# Mutating a minibinder against bacterial HU

The target is the bacterial DNA-binding protein HU.

Target sequence: MANKQDLIAEVAAKTGLTKKDSEKAVNAFGEVVTEFLAKGEKVQLIGFGTFETRERAAREGRNPQTGEAIKIAATVVPAFKAGKALKDAVK

Starting binder: SEEEERIFREVEAMLFIALAALSGDEKGKEAFRALKRASADDDDDDDTIYLDDEFMEVFERLS

Backbone model:
């Protein structure tokens, strides 16, 4: 599986940027997506997918320390919804 | 903030897996399927991957 350095090298190869500038771009992209998600805003990358926040329903889990059933309250979590190209690629 | 740093790591991990899968890397495709399966629980959102503690646990196990 590719790691962050492999991704950066591939970006540099595709863009003609240096690895240093490519690393800055990759990091900035993640930071910007994170900032929008922290505000509750979607980031739609048409053809790739959408980063969004979703309300996840209350559910029961278990306390891993005691094994007792616990309530896990409804919460808002980041989510990624894959676009068609990605879904097709992993078939 | 600590919440933003956690979200950043989750977003970064999701991006790496999505890009690996799109590039045809078989391990990336398997990782994507595993993460989707872990998120497919009581909803019918089979296209949605929740970026939470379980996501990171699965990602770290696969990486």
């Amino acid at each position: 599986m590719a790691n962050k350095q492999d991704l950066i090298a591939e970006v540099a190869a595709k863009t003609g940027l240096t690895k240093k500038d490519s690393e800055k771009a990759v990091n900035a992209f993640g930071e910007v997506v994170t900032e929008f998600l922290a505000k509750g805003e979607k980031v739609q990358l048409i053809g790739f997918g959408t980063f969004e926040t979703r309300e996840r329903a209350a559910r029961e889990g278990r306390n891993p320390q005691t094994g007792e059933a616990i309530k896990i309250a409804a919460t808002v979590v980041p989510a990624f919804k894959a676009g068609k190209a990605l879904k097709d690629a992993v078939k | 903030s600590e919440e933003e740093e956690r979200i950043f790591r989750e977003v970064e991990a999701m991006l790496f897996i999505a890009l690996a899968a799109l590039s045809g890397d078989e391990k990336g495709k398997e990782a994507f399927r595993a993460l989707k399966r872990a998120s497919a629980d009581d909803d019918d959102d089979d296209d949605t991957i929740y970026l939470d503690d379980e996501f990171m646990e699965v990602f770290e196990r696969l990486s």

All structures and outcomes here are computed predictions, and none has been checked by experiment.

## Round 1: Phe8→Ala, Glu12→Asp, Leu15→Thr

Problem: Is there any binding benefit from these mutations in the binder's first helix?

Solution: Neither benefit nor harm is predicted, so the starting design remains the current lead. Ala8 trades packing on target Gly30 and Glu31 for a backbone hydrogen bond to Thr34. The shorter Asp12 loses the salt bridge to target Lys4. Of the target's Phe29, Phe48 and Phe51, which Leu15 touches, Thr15 reaches only Phe29. New packing between binder Glu4 and target Thr34 may offset some losses.

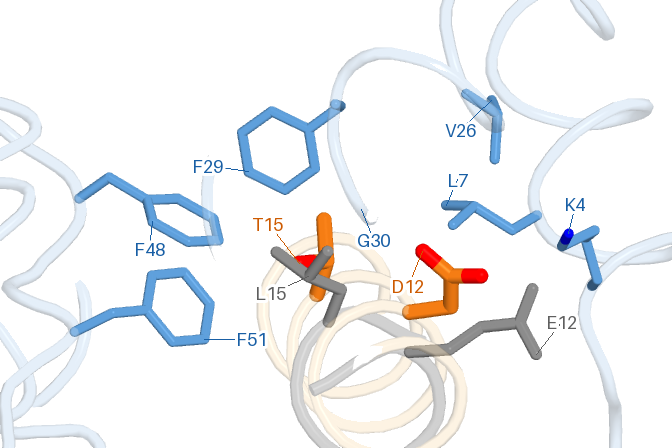
Leu15→Thr and Glu12→Asp near target Lys4, Phe29, Phe48 and Phe51, with old side chains gray, new ones orange and target residues blue. Here and below, any dashes link polar atoms that lie close in one sampled model; only those that persist from model to model count as bonds in the text.

## Round 2: Glu4→Gln, Asp47→Trp

Problem: What would you expect from applying these to the current lead?

Solution: Expect roughly unchanged binding, and neither is kept. Loop residue Trp47 gives up aspartate's salt bridge to target Lys87 but lies against Ala82, Lys87, Val90 and Lys91, apparently a fair exchange. Its backbone hydrogen bond to target Ala82 survives. Binder position 4 only grazes the target either way.

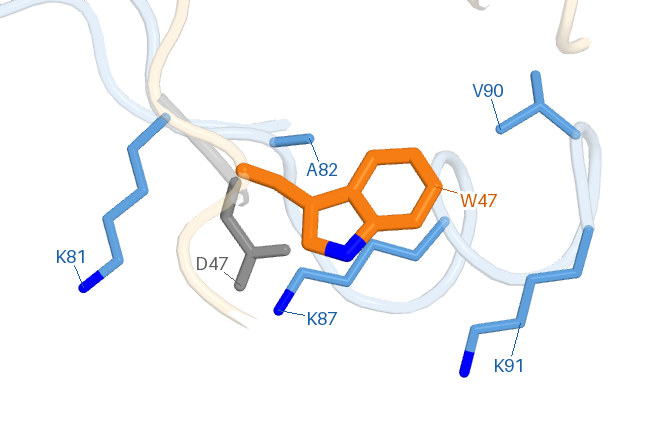
Asp47→Trp beside target Ala82, Lys87, Val90 and Lys91.

## Round 3: Leu22→Met, Leu51→Pro

Problem: Would this variant lose its grip on the target?

Solution: Yes, the predicted grip loosens greatly, and no reliable bound arrangement emerges. In the current lead, Leu22 rests on target Phe48, Ala85 and Leu86. Leu51 touches target Phe51, Pro78 and Ala79 and hydrogen-bonds to the Pro78 backbone. Proline cannot donate that bond, which makes it a suspect, though methionine may contribute.

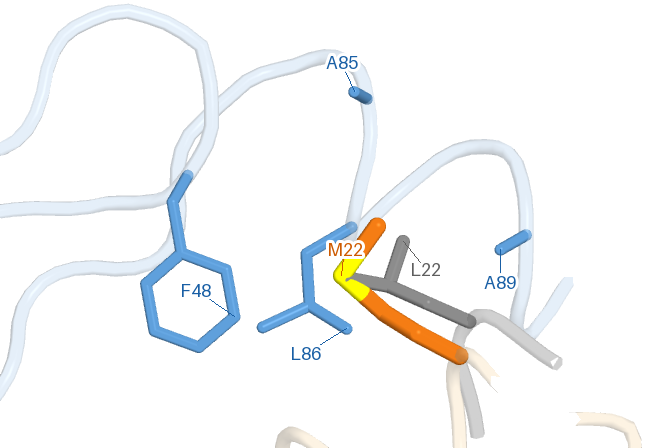
Leu22→Met among target Phe48, Ala85, Leu86 and Ala89.

## Round 4: Leu15→His, Asp41→Tyr, Leu62→Gly

Problem: Do these mutations make the binder bind better?

Solution: No, predicted binding is far worse. His15 sets a polar ring against target Phe29 and Phe48 and loses Phe51, plausibly a poor match for this oily patch. Tyr41 replaces a loop salt bridge to target Arg56 with a hydrogen bond and packing. Gly62 loses only a faint contact but could destabilize the binder's third helix.

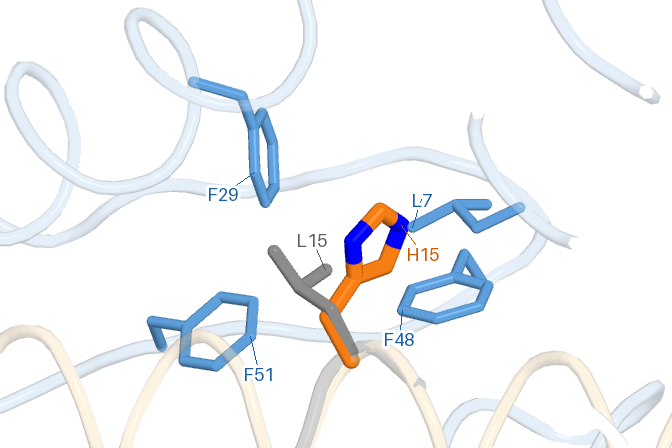
Leu15→His facing target Phe29, Phe48 and Phe51.

## Round 5: Phe8→Asn, Ala18→Ser, Ser63→Val

Problem: Does this trio offer any binding benefit?

Solution: The prediction shows no gain and no harm, so the current lead stands. Asn8 leaves target Gly30 and Glu31 to hydrogen-bond with Thr34, again suggesting that position 8 needs no aromatic ring. Ser18 is small enough to keep alanine's contacts with target Phe48 and Leu86. The binder's last residue still just brushes target Met1.

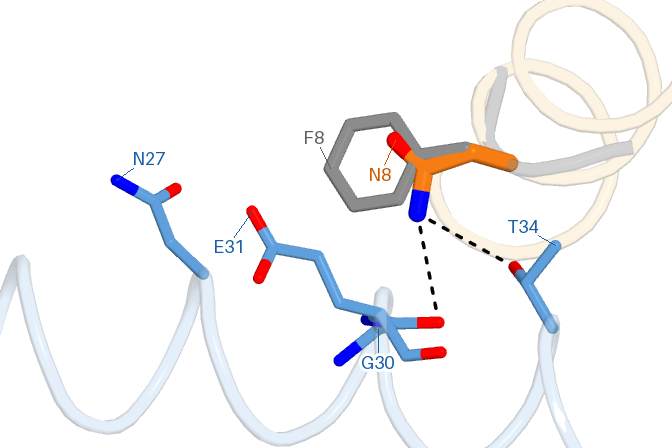
Phe8→Asn near target Gly30, Glu31 and Thr34.

## Round 6: Ile7→Gln, Lys29→Leu, Leu51→His

Problem: What should happen when this variant meets the target?

Solution: Expect much weaker binding, with no dependable model of the complex. Polar residues replace Ile7, which sits on target Thr34 and Pro78, and Leu51, which also lies on Pro78. In the second helix, leucine cannot supply Lys29's hydrogen bond to the target's Ala89 backbone. The causes cannot be separated, but both replacements of Leu51 accompany large predicted losses.

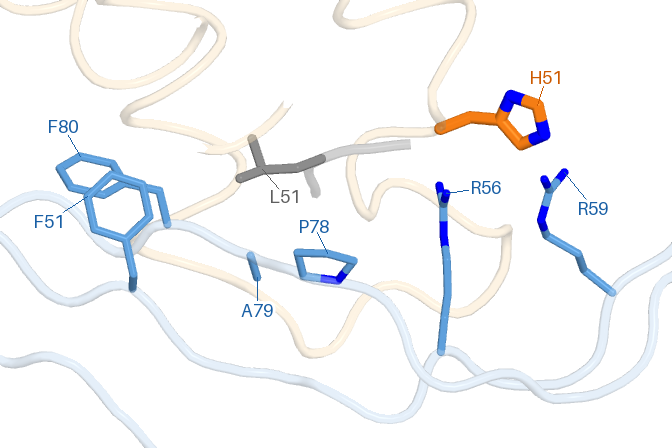
Leu51→His, laid onto the earlier design's pose, near target Phe51, Pro78 and Ala79.

## Round 7: Val11→Tyr, Met14→Val, Phe16→Asp

Problem: Would these first-helix mutations loosen the binder's grip?

Solution: Yes, drastically in the prediction, which cannot place the binder with confidence. Tyrosine may crowd Val11's site against target Val33 and Phe51. Valine may fall short of target Phe51 and Phe80, which Met14 reaches. Aspartate puts a charge where Phe16 covers target Lys4 and Leu7.

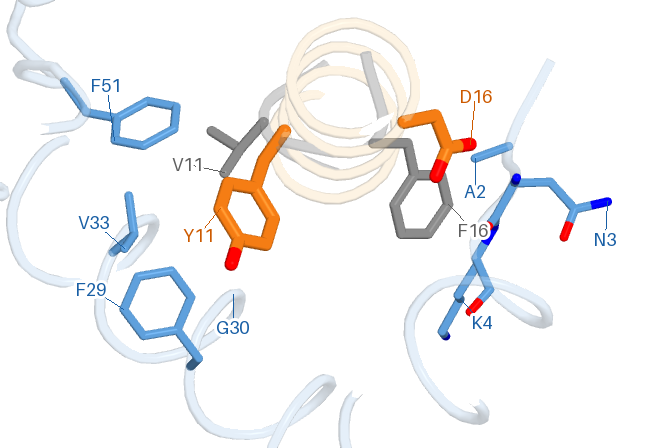
Val11→Tyr and Phe16→Asp near target Lys4, Val33 and Phe51.

## Round 8: Asp25→Tyr, Ala31→Ser, Phe32→Tyr

Problem: Is binding better with these three?

Solution: No, predicted binding stays about the same, and none carries forward. In the second helix, Tyr32 loses target Ala82 but keeps Leu86 and Val90, so the ring seems to do much the same job. Binder positions 25 and 31 merely skim the target's N-terminus, before and after.

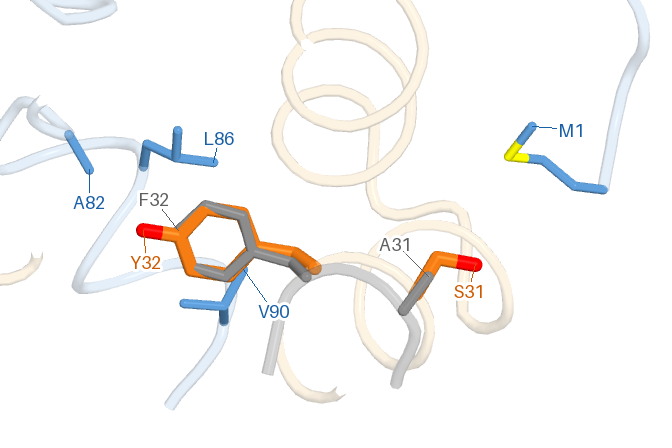
Phe32→Tyr and Ala31→Ser with target Met1, Ala82, Leu86 and Val90.

## Round 9: Phe8→Lys, Met14→Phe

Problem: Is there any binding benefit from this pair?

Solution: None, as it is a large predicted liability. Lys8 hardly touches target Gly30 and Glu31, where phenylalanine rests. Phe14 retains target Phe51 and Phe80, but its rigid ring may shift the binder: Leu19 loses target Phe48, Leu22 loses target Ala85, and Lys29 loses its hydrogen bond to target Ala89.

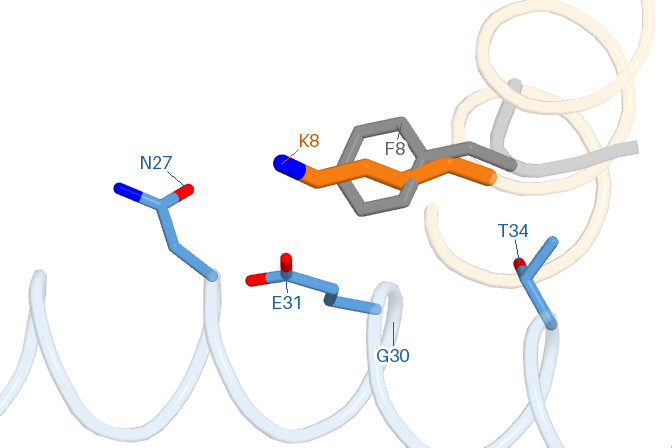
Phe8→Lys beside target Asn27, Gly30, Glu31 and Thr34.

## Round 10: Phe8→Gln, Phe16→Leu, Ser23→Arg

Problem: What would you expect from these first-helix mutations?

Solution: Expect stronger binding, and all three enter the current lead. Arg23 forms a salt bridge with target Glu10, where serine has no lasting contact. Leu16 keeps target Lys4 and Leu7 and adds Asn3, while Gln8 preserves the packing on target Gly30 and Glu31. Binder Leu15 loses target Phe51. The new charge pair is a plausible contributor, though it is not tested alone.

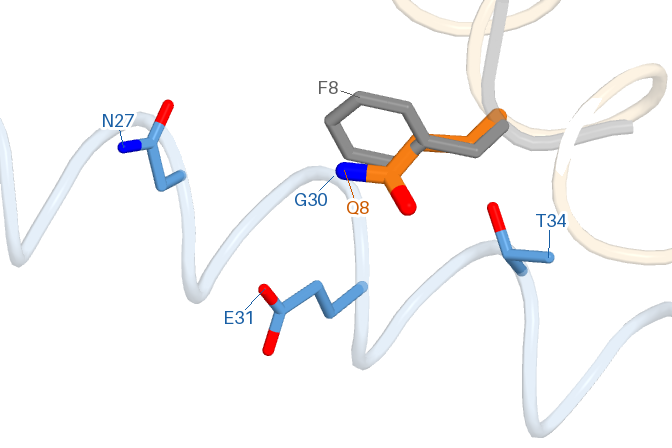
Phe8→Gln against target Gly30 and Glu31.

## Round 11: Lys36→Leu, Thr48→Val

Problem: Would the binder lose grip with these two?

Solution: No, its predicted grip tightens, and both join the current lead. Val48 suits the binder's strand and, like threonine, lies on target Arg54, now adding Lys81. Leu36 stays off the target, as lysine does, so any effect is probably indirect. Binder Phe32 gains packing on target Phe80, binder Arg33 on target Val90, and binder Ile17 on target Met1.

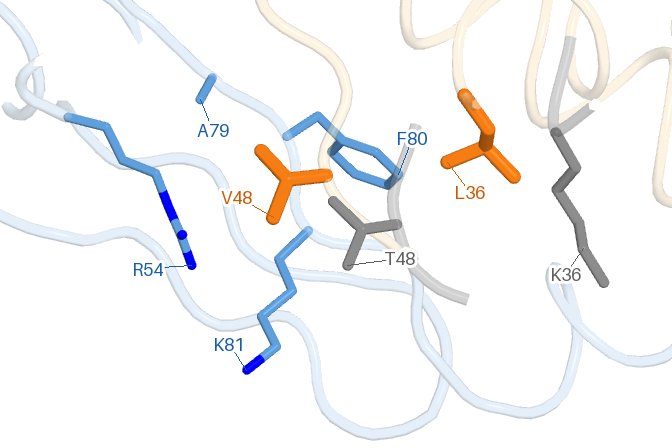
Thr48→Val and Lys36→Leu, with target Arg54, Phe80 and Lys81.

## Round 12: Leu15→Ala, Lys27→Arg, Tyr50→Leu

Problem: Do these mutations improve binding?

Solution: No, the modelled binding is worse. Ala15 loses target Phe29 and scarcely reaches Phe48, probably leaving the aromatic patch underfilled. On the binder's strand, Leu50 touches target Arg54 instead of tyrosine's partners, Arg56 and Val77. Binder position 27 makes no lasting contact either way.

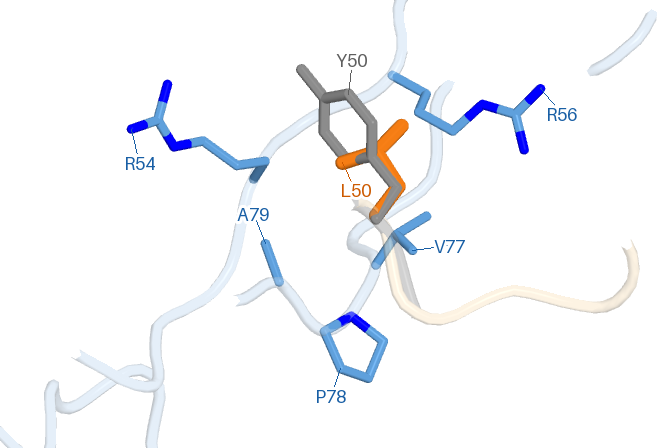
Tyr50→Leu near target Arg54, Arg56 and Val77.

## Round 13: Gln8→Arg, Val11→Ile, Phe32→Met

Problem: Is any binding benefit likely here?

Solution: None, as the set is a predicted liability. Arg8 loses target Glu31 and Thr34 and brings its positive charge near target Lys4, suggesting repulsion. Met32 keeps target Leu86 and Val90 but misses Phe80 and Ala82, which the ring covers. Ile11 retains valine's contacts and adds target Thr34.

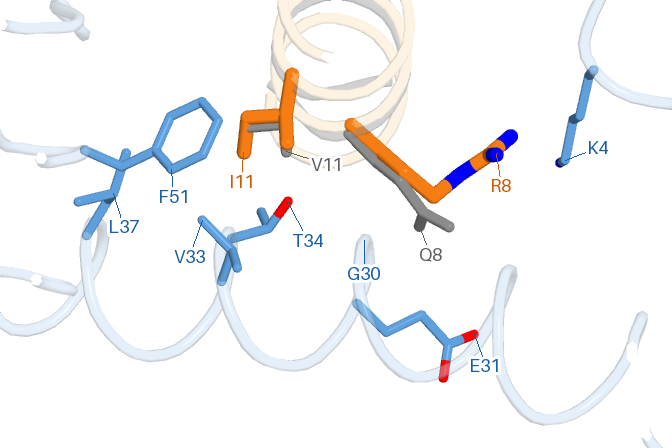
Gln8→Arg and Val11→Ile near target Lys4, Gly30, Val33 and Phe51.

## Round 14: Glu12→Gln, Leu15→Tyr, Phe32→Trp

Problem: How would you expect this variant to fare?

Solution: Expect far weaker binding. Neutral Gln12 forfeits the salt bridge to target Lys4. Tyr15 adds target Leu7 to Phe29 and Phe48, and Trp32 keeps all of phenylalanine's partners, so contacts alone explain little. The larger rings may displace their neighbors, since binder Ile17 and Ala20 lose target Met1 and binder Leu22 loses target Ala85.

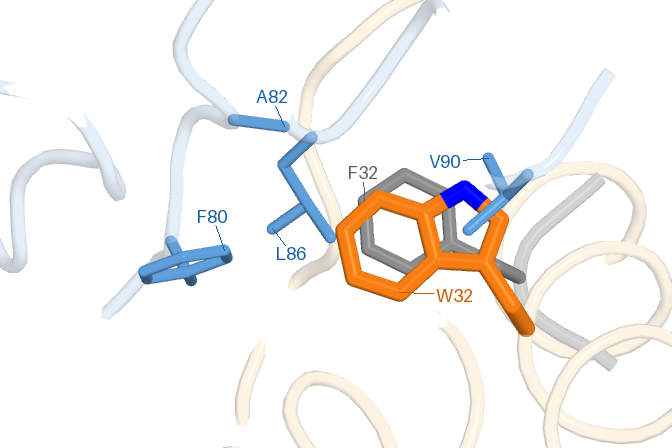
Phe32→Trp against target Phe80, Ala82, Leu86 and Val90.

## Round 15: Glu4→Arg, Ile7→Thr, Ala31→Ile

Problem: Would these mutations cost the binder its grip?

Solution: No, the computed grip tightens, and this variant becomes the current lead. The larger Ile31 reaches from the second helix to target Met1, although binder Ile17 and Leu62 lose that contact. Arg4 still lies on target Thr34, and Thr7, branched like isoleucine, keeps target Thr34 and Pro78. These modest shifts do not clearly explain the gain.

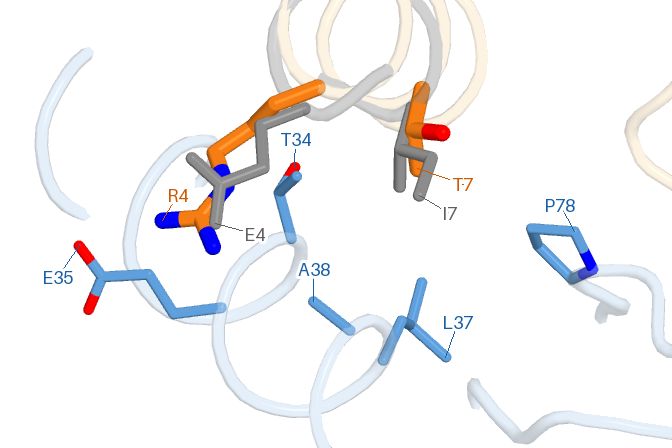
Ile7→Thr and Glu4→Arg near target Thr34 and Pro78.

## Round 16: Gln8→Glu, Asp43→Glu, Tyr50→Leu

Problem: Does this combination bind the target better?

Solution: No, predicted binding is about level, and the current lead stays. The longer Glu43 reaches from its loop to form a salt bridge with target Arg54. That may offset Glu8 sitting near the like charge of target Glu31, and Leu50 losing target Arg56 and Val77. Leucine's tolerance here hints that Leu15→Ala matters more in round 12.

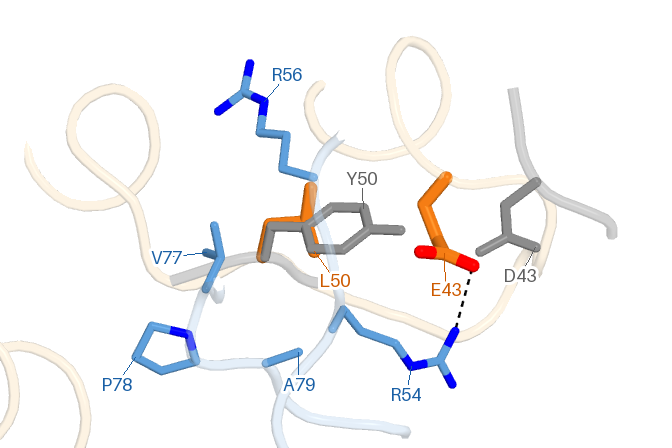
Tyr50→Leu and Asp43→Glu with target Arg54, Arg56 and Val77.

## Round 17: Asp25→Asn, Ile49→Arg, Tyr50→Val

Problem: Do these mutations bring any binding benefit?

Solution: None, and the predicted harm is large. Val50 keeps target Val77 but loses Arg54 and Arg56. Arg49 preserves the backbone hydrogen bond to target Phe80, yet adds positive charge to a strand facing a basic surface, which may be unfavorable. Loop residue Asn25 loses target Met1.

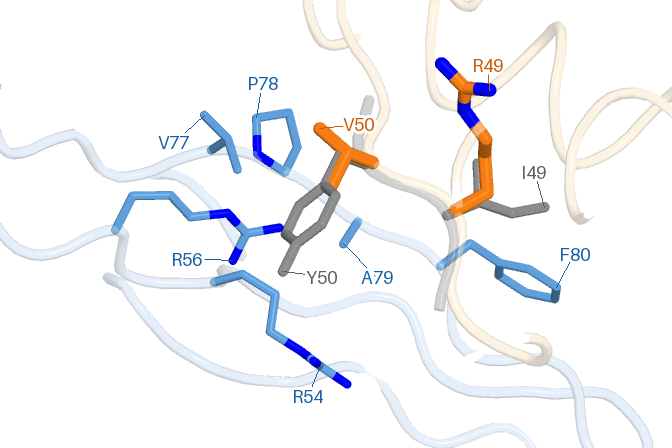
Tyr50→Val and Ile49→Arg near target Arg54, Arg56, Val77 and Phe80.

## Round 18: Arg23→His, Tyr50→Asp, Phe59→Leu

Problem: What would you expect with these three in place?

Solution: Expect weaker binding. Asp50 exchanges tyrosine's packing for salt bridges with target Arg54 and Arg56, while neighboring Leu51 loses target Phe51. His23 gives up the bridge to target Glu10, and Leu59 in the third helix loses target Met1. The new charge pairs apparently fail to cover these losses.

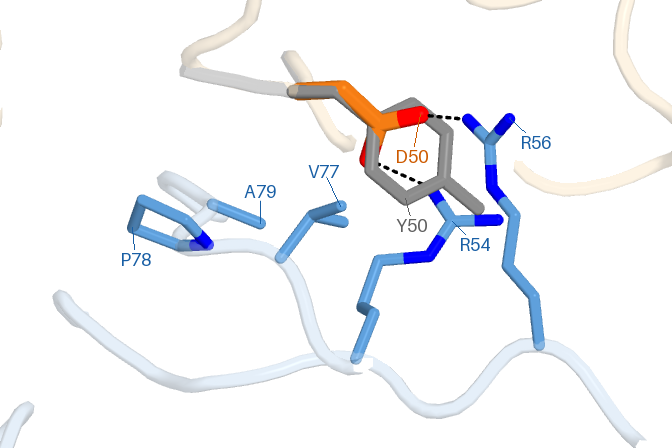
Tyr50→Asp beside target Arg54 and Arg56.

## Round 19: Glu12→Pro, Leu16→His, Arg33→Asp

Problem: Would this variant's grip loosen?

Solution: Yes, sharply in the prediction. Pro12 trades the salt bridge with target Lys4 for packing on Val26 and Gly30, and may distort the binder's first helix. His16 keeps target Leu7 and adds Asp6 but loses Asn3 and Lys4. Asp33 loses arginine's packing and hydrogen bond at target Val90.

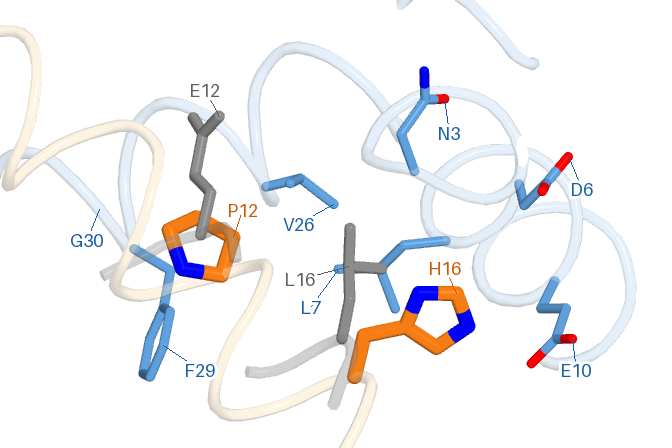
Leu16→His and Glu12→Pro near target Asp6, Leu7, Val26 and Gly30.

## The final design

The best design comes from round 15 and is predicted to bind far better than the start, with a confidently modelled interface. It carries Glu4→Arg, Ile7→Thr, Phe8→Gln, Phe16→Leu, Ser23→Arg, Ala31→Ile, Lys36→Leu and Thr48→Val.

Final binder: SEERERTQREVEAMLLIALAALRGDEKGKEIFRALLRASADDDDDDDVIYLDDEFMEVFERLS

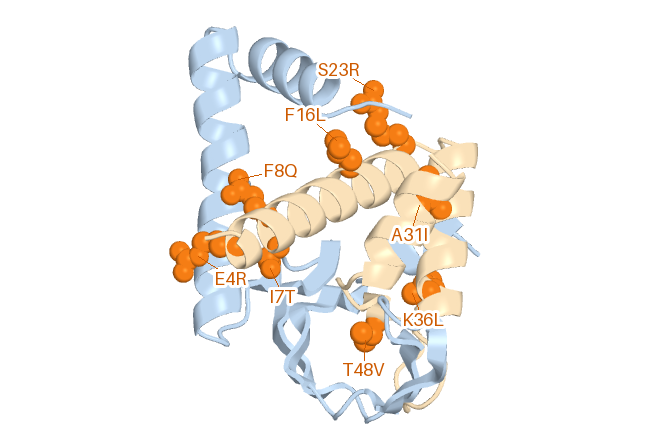
The final complex, with the target pale blue, the binder pale orange and side chains that differ from the start as orange spheres.

## What HU wants from a binder

Every round combines mutations, so preferences at single positions are inferences.

The predictions favor moderately sized nonpolar side chains over the target's Phe29, Phe48, Phe51, Phe80 and Leu86. The binder supplies Val11, Met14, Leu15, Leu22 and Leu51, with a small residue at 18 and a Phe32 ring extending to target Val90. Binder residues 47 to 51 add backbone hydrogen bonds to target Ala82, Phe80 and Pro78, while Val48 and Tyr50 lie against basic side chains.

Around this core, the predictions favor complementary charges: binder Glu12 with target Lys4, binder Arg23 with target Glu10, and acidic loop residues with target Arg54, Arg56 and Lys87. Neutral Gln8, Leu16 and Ile31 suit the edges.

They argue against positive charge at binder positions 8 or 49, bulky rings at 11, 14 or 15, alanine at 15, proline at 12, and proline or histidine in place of Leu51.